# Redesigning a nanobody against 16S rRNA aminocarboxypropyltransferase

The target is an archaeal 16S rRNA aminocarboxypropyltransferase.

Target sequence: MLPKKYSGIPRKLPPLLAGNPVNYSKINKLTTVEALASAAFILGNKELCSDLLAKFNWGHTFLELNENLLNDYQSAQSEDDVNSIITEYGYKKE

Starting nanobody, numbered sequentially along the chain: EVQLVESGGGLVQPGGSLRLSCAASGFTISEYAHSWVRQAPGKGLEWIGEIRIDGGTLYNPSLKSLVTISRDNSKNTLYLQMNSLRAEDTATYYCTAAEYGGGIGYDGVLYWGQGTTVTVSS

A model of the two together, with the target as the first chain:
Amino acid sequence: MLPKKYSGIPRKLPPLLAGNPVNYSKINKLTTVEALASAAFILGNKELCSDLLAKFNWGHTFLELNENLLNDYQSAQSEDDVNSIITEYGYKKE
Amino acid sequence: EVQLVESGGGLVQPGGSLRLSCAASGFTISEYAHSWVRQAPGKGLEWIGEIRIDGGTLYNPSLKSLVTISRDNSKNTLYLQMNSLRAEDTATYYCTAAEYGGGIGYDGVLYWGQGTTVTVSS
């Protein structure tokens, strides 16, 4: 089940590494399916995340690249927590 | 003020075709990546495919031969063409807009429409 729709309220996805072959390992160069799966994971729906990515043979690569980030983002309780995670990993937006 | 509104859903017979529309307002569709997703009753979300800023497409491999995503920048509208419809294609269909897939300096924002329902039944 989709845990929450984002209609009418923009929701910023925190930095993640692409698993798709075009942008492999590049920060914030996700396909829309990677973005959707990440949102599902962060909101606690790991089953939906896995189902979305299972259609692609590179889907597991996305999860492997981002294992620690996704777990940390899912555990975050606030925007400040997410920003602390971003800083700890050394990422920043261009 | 950003809005995506899907339309064109309805009842269609198996084997039929249907074109769904996604009218965008408050932004220019050619500046974003867009996707179509669907959710069958009682099922999880299924990603259908995307169209990137440069016009390139990527599709769910299990649906690739059955669907085509396109856009008309002059009408600020996205389309999903579906052919050879089956009962399992019964779902609510949503379009999205995302800042991924070709732009520079992504913010990771994802917008959703309200959905349009397609029922495939005899």

All structures and binding outcomes here come from a model's assessment of each predicted interface, not from measurement.

## Mutant 1

Gly103→Tyr + Gly108→Leu leaves predicted binding about where it was. In CDR3, Leu108 keeps glycine's backbone hydrogen bond to target Leu13 and adds packing against target Leu13 and Ala35, while Tyr103 finds no steady partner. The extra packing brings no net gain, so the starting design remains the current lead.

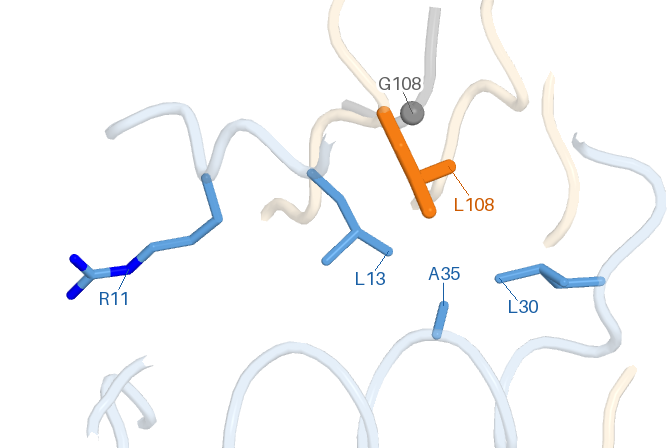
Gly108→Leu, with the old residue gray, the new one orange, and target Arg11, Leu13, Leu30 and Ala35 blue. These views use one predicted model apiece and draw its polar contacts as dashes; the text goes by what most predictions agree on, which may be fewer bonds.

## Mutant 2

Glu50→Lys + Gly105→His + Val109→Thr is far less likely to bind, by the model. No reliable complex emerges. In the current lead, CDR2's Glu50 hydrogen-bonds to both the side chain and backbone of target Thr32. Lysine cannot accept such bonds, a plausible cause, though the other changes may contribute.

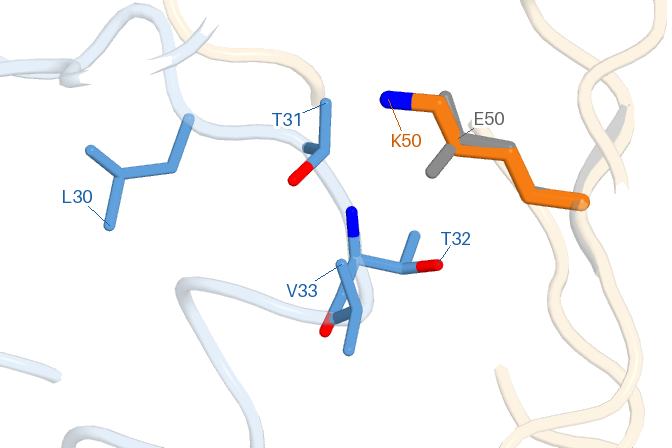
Glu50→Lys, overlaid on the current lead's pose near target Thr31 and Thr32.

## Mutant 3

With Glu50→His + Gly108→Asp, the predicted chance of binding drops sharply. The model cannot place the nanobody with confidence. Histidine probably fails to reproduce the carboxylate's hold on target Thr32, and Asp108 would bring a charge near the hydrophobic target Leu13.

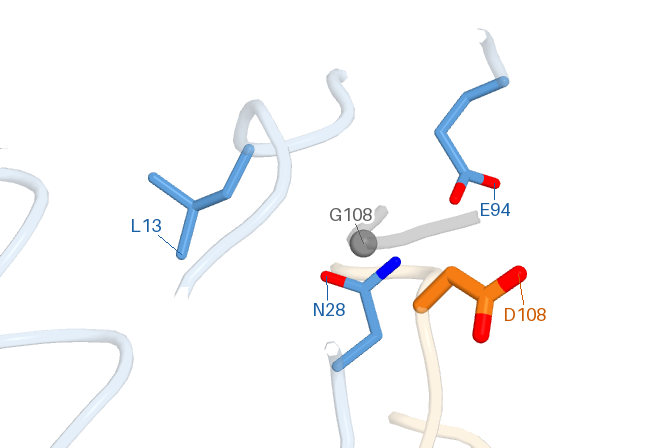
Gly108→Asp with target Leu13, Asn28 and Glu94.

## Mutant 4

Tyr100→His + Gly103→Tyr + Asp107→Trp is about as likely to bind as the current lead, by the model. The pose shifts. Where Asp107 only grazed the surface, Trp107 lies against target Lys12, Pro14, Glu79 and Val82, and Tyr103 reaches target Asn23 and Lys29. His100, however, loses tyrosine's packing against target Leu30 and Ala35. Gains and losses may cancel, and the mutant is set aside.

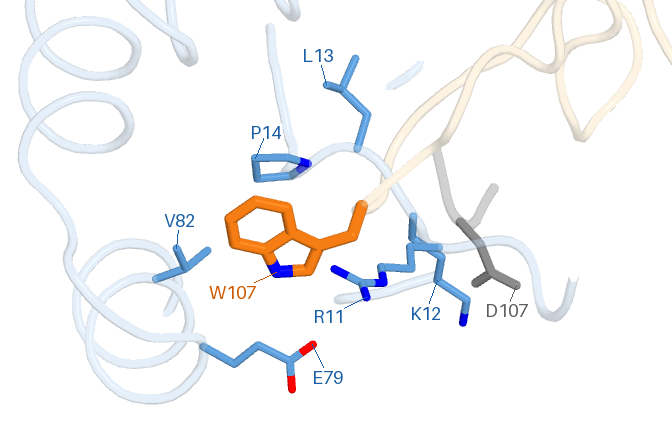
Asp107→Trp near target Lys12, Pro14, Glu79 and Val82, with the old binder overlaid on the new pose.

## Mutant 5

Gly105→Tyr + Leu110→Ser makes little difference to predicted binding and is not kept. Tyr105 just brushes target Leu13, and Ser110 gives up leucine's marginal contact. The nanobody shifts, losing its backbone bond to target Leu13 and its packing against target Pro10. The contacts do not explain why this costs so little.

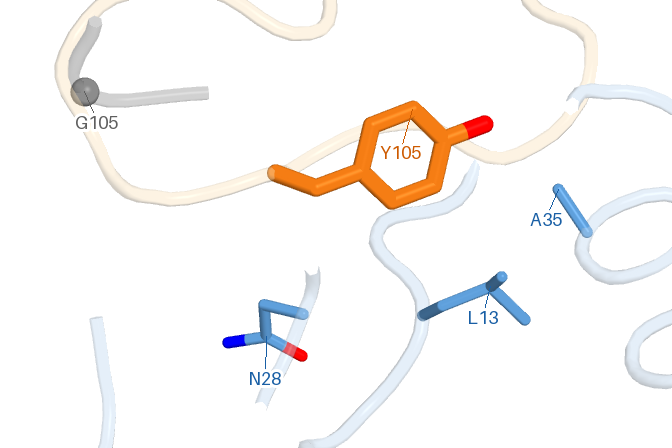
Gly105→Tyr near target Leu13, Asn28 and Ala35, with the old binder overlaid on the new pose.

## Mutant 6

The model finds Glu50→Tyr + Gly108→Val much less likely to bind, and gives no dependable pose. Since position 108 accommodated leucine in mutant 1, suspicion falls mainly on the bulky ring replacing the carboxylate at target Thr32, although branched valine could also strain the loop.

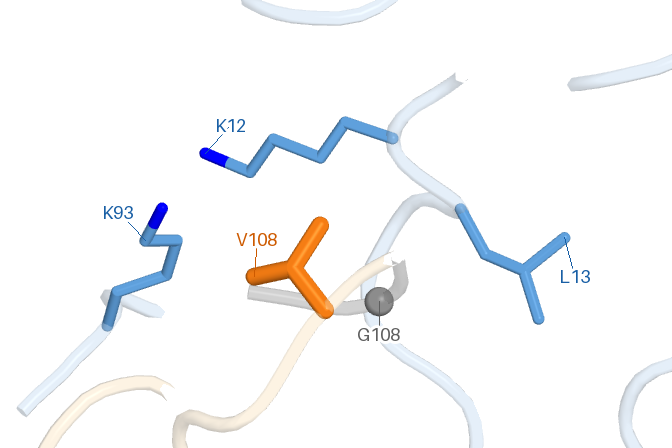
Gly108→Val, overlaid on the current lead's pose near target Lys12, Leu13 and Lys93.

## Mutant 7

Ser35→Pro + Ala98→Pro + Tyr111→Trp makes binding far less likely in the model, with no convincing complex. Ser35 and, marginally, Ala98 ordinarily touch target Thr32, while Tyr111 rests on target Pro10. Proline removes a backbone hydrogen-bond donor and restricts the chain, so two may distort the binding face.

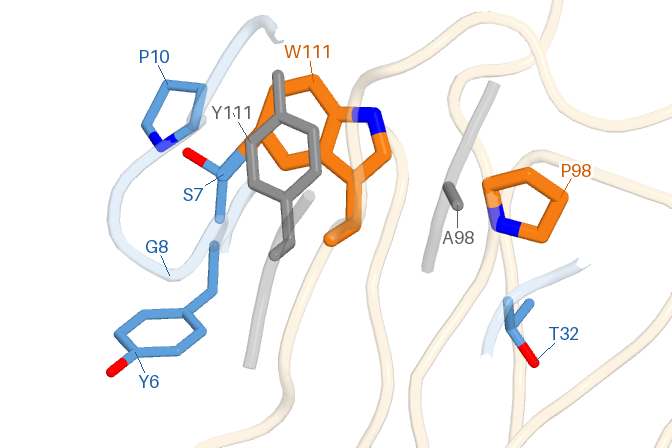
Tyr111→Trp + Ala98→Pro with target Tyr6, Ser7, Pro10 and Thr32.

## Mutant 8

Ala98→Leu + Gly108→Asn is far more likely to bind, by the model, and becomes the current lead. Leu98 packs against target Thr32 and Ala35, apparently filling space that alanine left empty. Asn108 retains the backbone bond to target Leu13 and adds a hydrogen bond to the backbone of target Asn28. As the pose adjusts, binder Tyr100 also bonds to the backbone of target Leu30. Both new side chains seem suited to their surroundings, but their contributions cannot be separated.

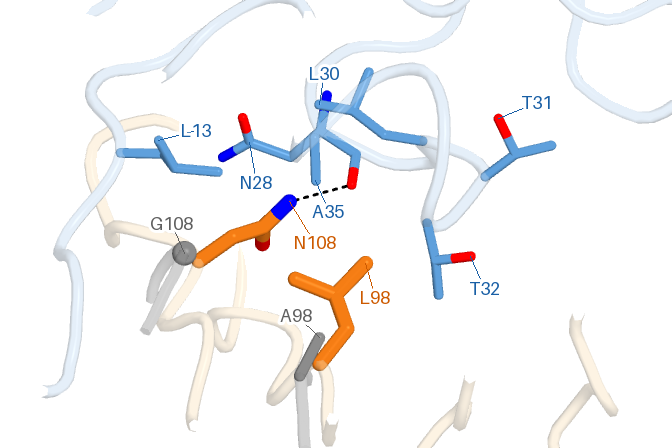
Gly108→Asn + Ala98→Leu with target Leu13, Asn28, Thr32 and Ala35.

## Mutant 9

For Glu50→Arg + Ile104→Leu + Tyr106→Thr, predicted binding falls far below the current lead's. The placement is too uncertain to read contacts. Ile104's packing against target Ile27 and Tyr91 may suffer, but the recurring suspect is the loss of Glu50, here to a long, positive side chain.

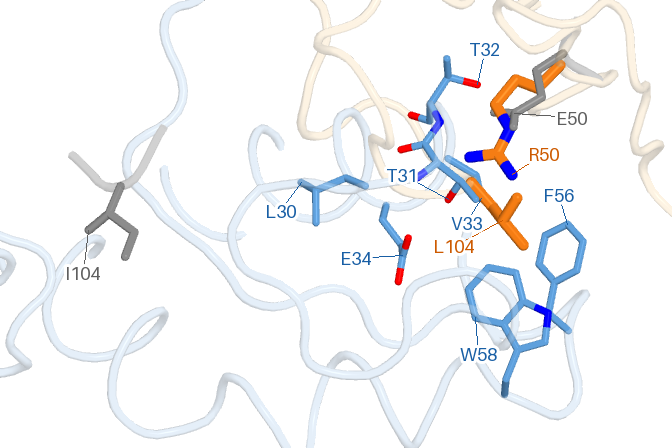
Glu50→Arg + Ile104→Leu, overlaid on the current lead's pose, with target Thr31, Thr32 and Phe56.

## Mutant 10

Tyr100→His + Asp107→Trp raises the modelled likelihood of binding, and both changes are carried forward. Position 107 trades a salt bridge with target Lys93 for wider packing, now reaching target Pro14, Glu79 and Val82, plus a hydrogen bond to target Asn83. An indole offers both a broad face and a donor.

His100 preserves tyrosine's contacts with target Lys29 and Leu30. In mutant 4, which included both changes, it made no steady contact. The presence of Leu98 and Asn108, or the absence of Tyr103, may explain the different outcome.

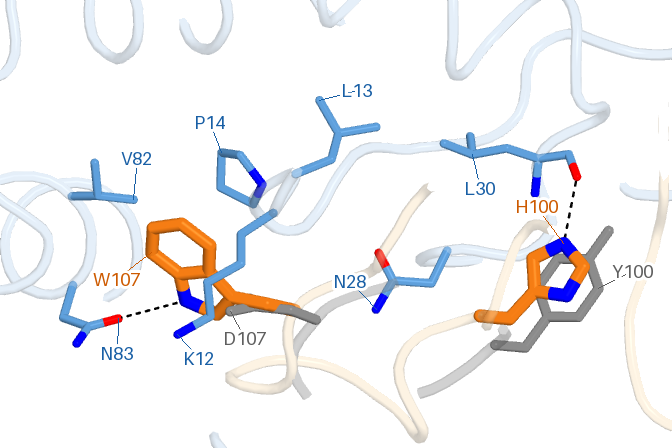
Asp107→Trp + Tyr100→His with target Lys12, Pro14, Leu30, Val82 and Asn83.

## Mutant 11

By the model, Trp107→Asp + Asn108→Pro is much less likely to bind. Asp107 forms salt bridges with target Lys12 and Lys93 but surrenders most of tryptophan's packing. Pro108 keeps the backbone bond to target Leu13 yet lacks asparagine's side-chain bonds to target Leu13 and Asn28. Charge pairing seems a poor substitute for these combined losses.

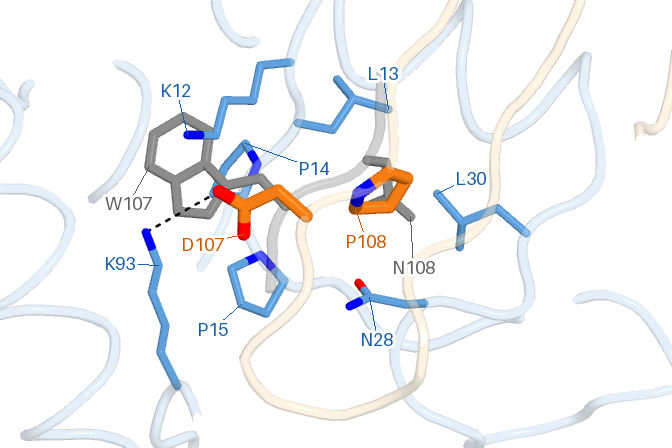
Trp107→Asp + Asn108→Pro with target Lys12, Leu13, Asn28 and Lys93.

## Mutant 12

Gly101→Asp + Ile104→Leu lowers the predicted chance of binding. Asp101 gains a hydrogen bond to target Asn28, but binder Gly103 loses its own to that residue. Leu104 contacts target Lys12 instead of Ile27 and Lys93, and binder Asn108 stops packing against target Leu13. The rearrangement may cost more than the new contacts return.

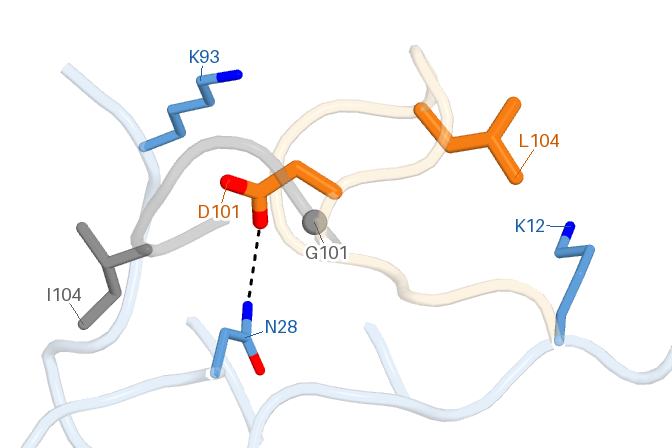
Ile104→Leu + Gly101→Asp near target Lys12, Asn28 and Lys93, with the old binder overlaid on the new pose.

## Mutant 13

Leu98→Phe + Trp107→Gln + Tyr111→Thr comes out far less likely to bind in the model. In a shifted pose, Phe98 keeps leucine's contacts and adds target Leu36. Gln107, though, abandons tryptophan's whole patch for target Leu30, and Thr111 no longer reaches target Pro10. Losing those two aromatic surfaces is the likeliest explanation.

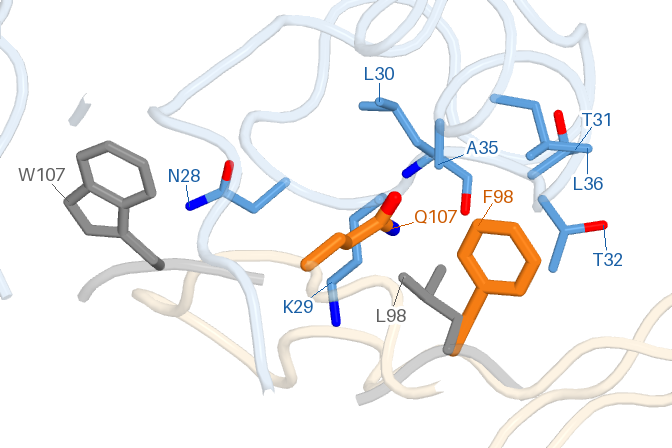
Trp107→Gln + Leu98→Phe near target Leu30, Thr32, Ala35 and Leu36, with the old binder overlaid on the new pose.

## Mutant 14

Predicted binding falls steeply with Ser35→Tyr + Ile104→Leu, and no trustworthy pose remains. The small Ser35 sits against target Thr32, where a tyrosine ring probably lacks room. Leu104 also appeared in the unfavorable mutant 12 and may share the blame.

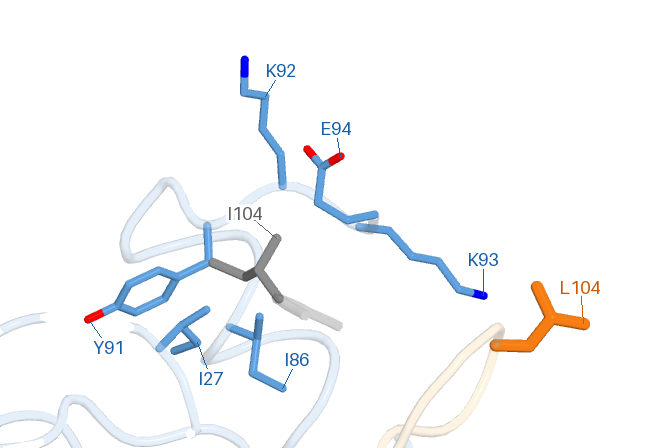
Ile104→Leu, overlaid on the current lead's pose near target Ile27, Tyr91 and Lys93.

## Mutant 15

Ile29→Phe + Gly103→Thr + Tyr106→Gly is more likely to bind, by the model, and takes over as the current lead. Gly106 keeps the backbone bond to target Asn28, and both it and Ile104 now form main-chain bonds with target Lys92. Thr103 loses a bond to target Asn28, while binder Gly102 gains one. Phe29, like isoleucine, makes no steady contact. Glycine's flexibility at 106 may let the loop settle closer, though no mutant isolates it.

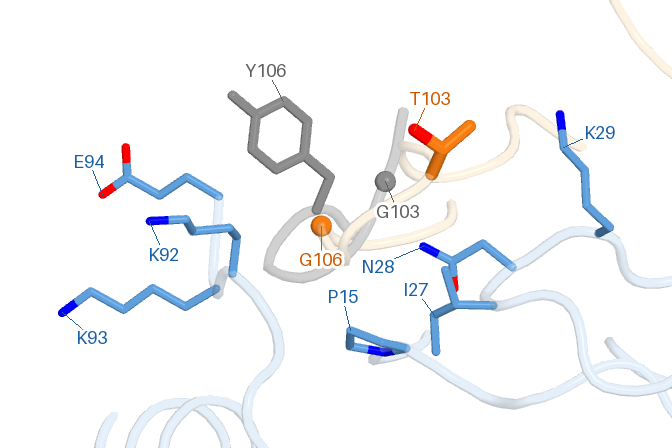
Tyr106→Gly + Gly103→Thr with target Ile27, Asn28, Lys29 and Lys92.

## Mutant 16

The model rates Glu50→Tyr + Gly106→Gln + Trp107→Glu far less likely to bind, and cannot settle on a complex. The changes remove the carboxylate at target Thr32, the flexible glycine beside target Lys92 and the indole against target Pro14, Val82 and Ile86. Any of these losses could matter.

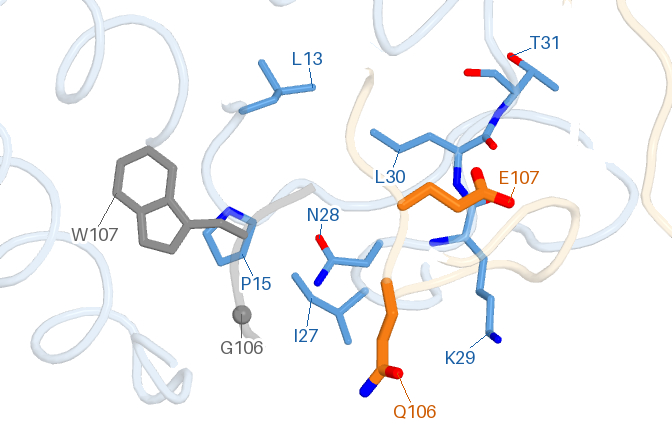
Trp107→Glu + Gly106→Gln, overlaid on the current lead's pose near target Leu13, Pro15, Ile27 and Asn28.

## What the predictions favor

The best design is mutant 15, which is far more likely to bind than the start, by the model. It carries Ile29→Phe + Ala98→Leu + Tyr100→His + Gly103→Thr + Tyr106→Gly + Asp107→Trp + Gly108→Asn.

Final sequence: EVQLVESGGGLVQPGGSLRLSCAASGFTFSEYAHSWVRQAPGKGLEWIGEIRIDGGTLYNPSLKSLVTISRDNSKNTLYLQMNSLRAEDTATYYCTALEHGGTIGGWNVLYWGQGTTVTVSS

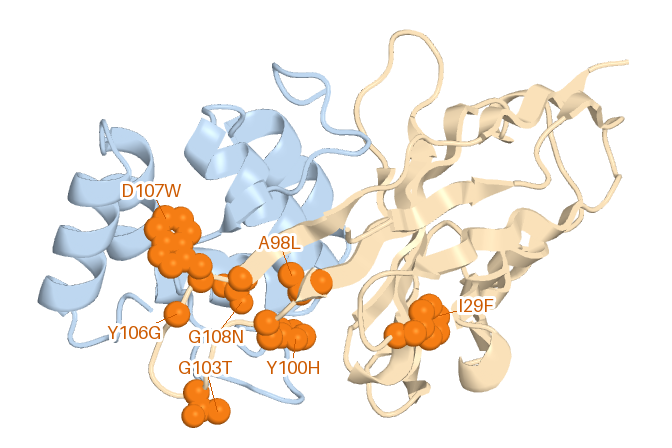
The final complex, with the target pale blue, the binder pale orange and side chains that differ from the start as orange spheres.

Around target Thr32, the predictions favor a binder with a hydrogen-bonding glutamate at 50, a small residue at 35 and a hydrophobic leucine at 98. The framework's Val37, Leu45, Trp47 and Trp112, never varied here, cover a hydrophobic surface that includes target Leu36, Leu48 and Phe56.

Further along CDR3, they favor a broad tryptophan at 107 against target Pro14 and Val82, an asparagine at 108 bridging target Leu13 and Asn28, and a glycine-rich loop whose backbone can reach target Asn28 and Lys92. These preferences are inferred from combined changes, and tryptophan's extra contacts did not bring a gain in every setting.

The predictions argue against prolines at 35 and 98, bulk at 35, leucine at 104, and exchanging Trp107 for a smaller polar or acidic residue. Above all, they favor keeping Glu50: every mutant that replaces it, always alongside other changes, loses a reliable pose.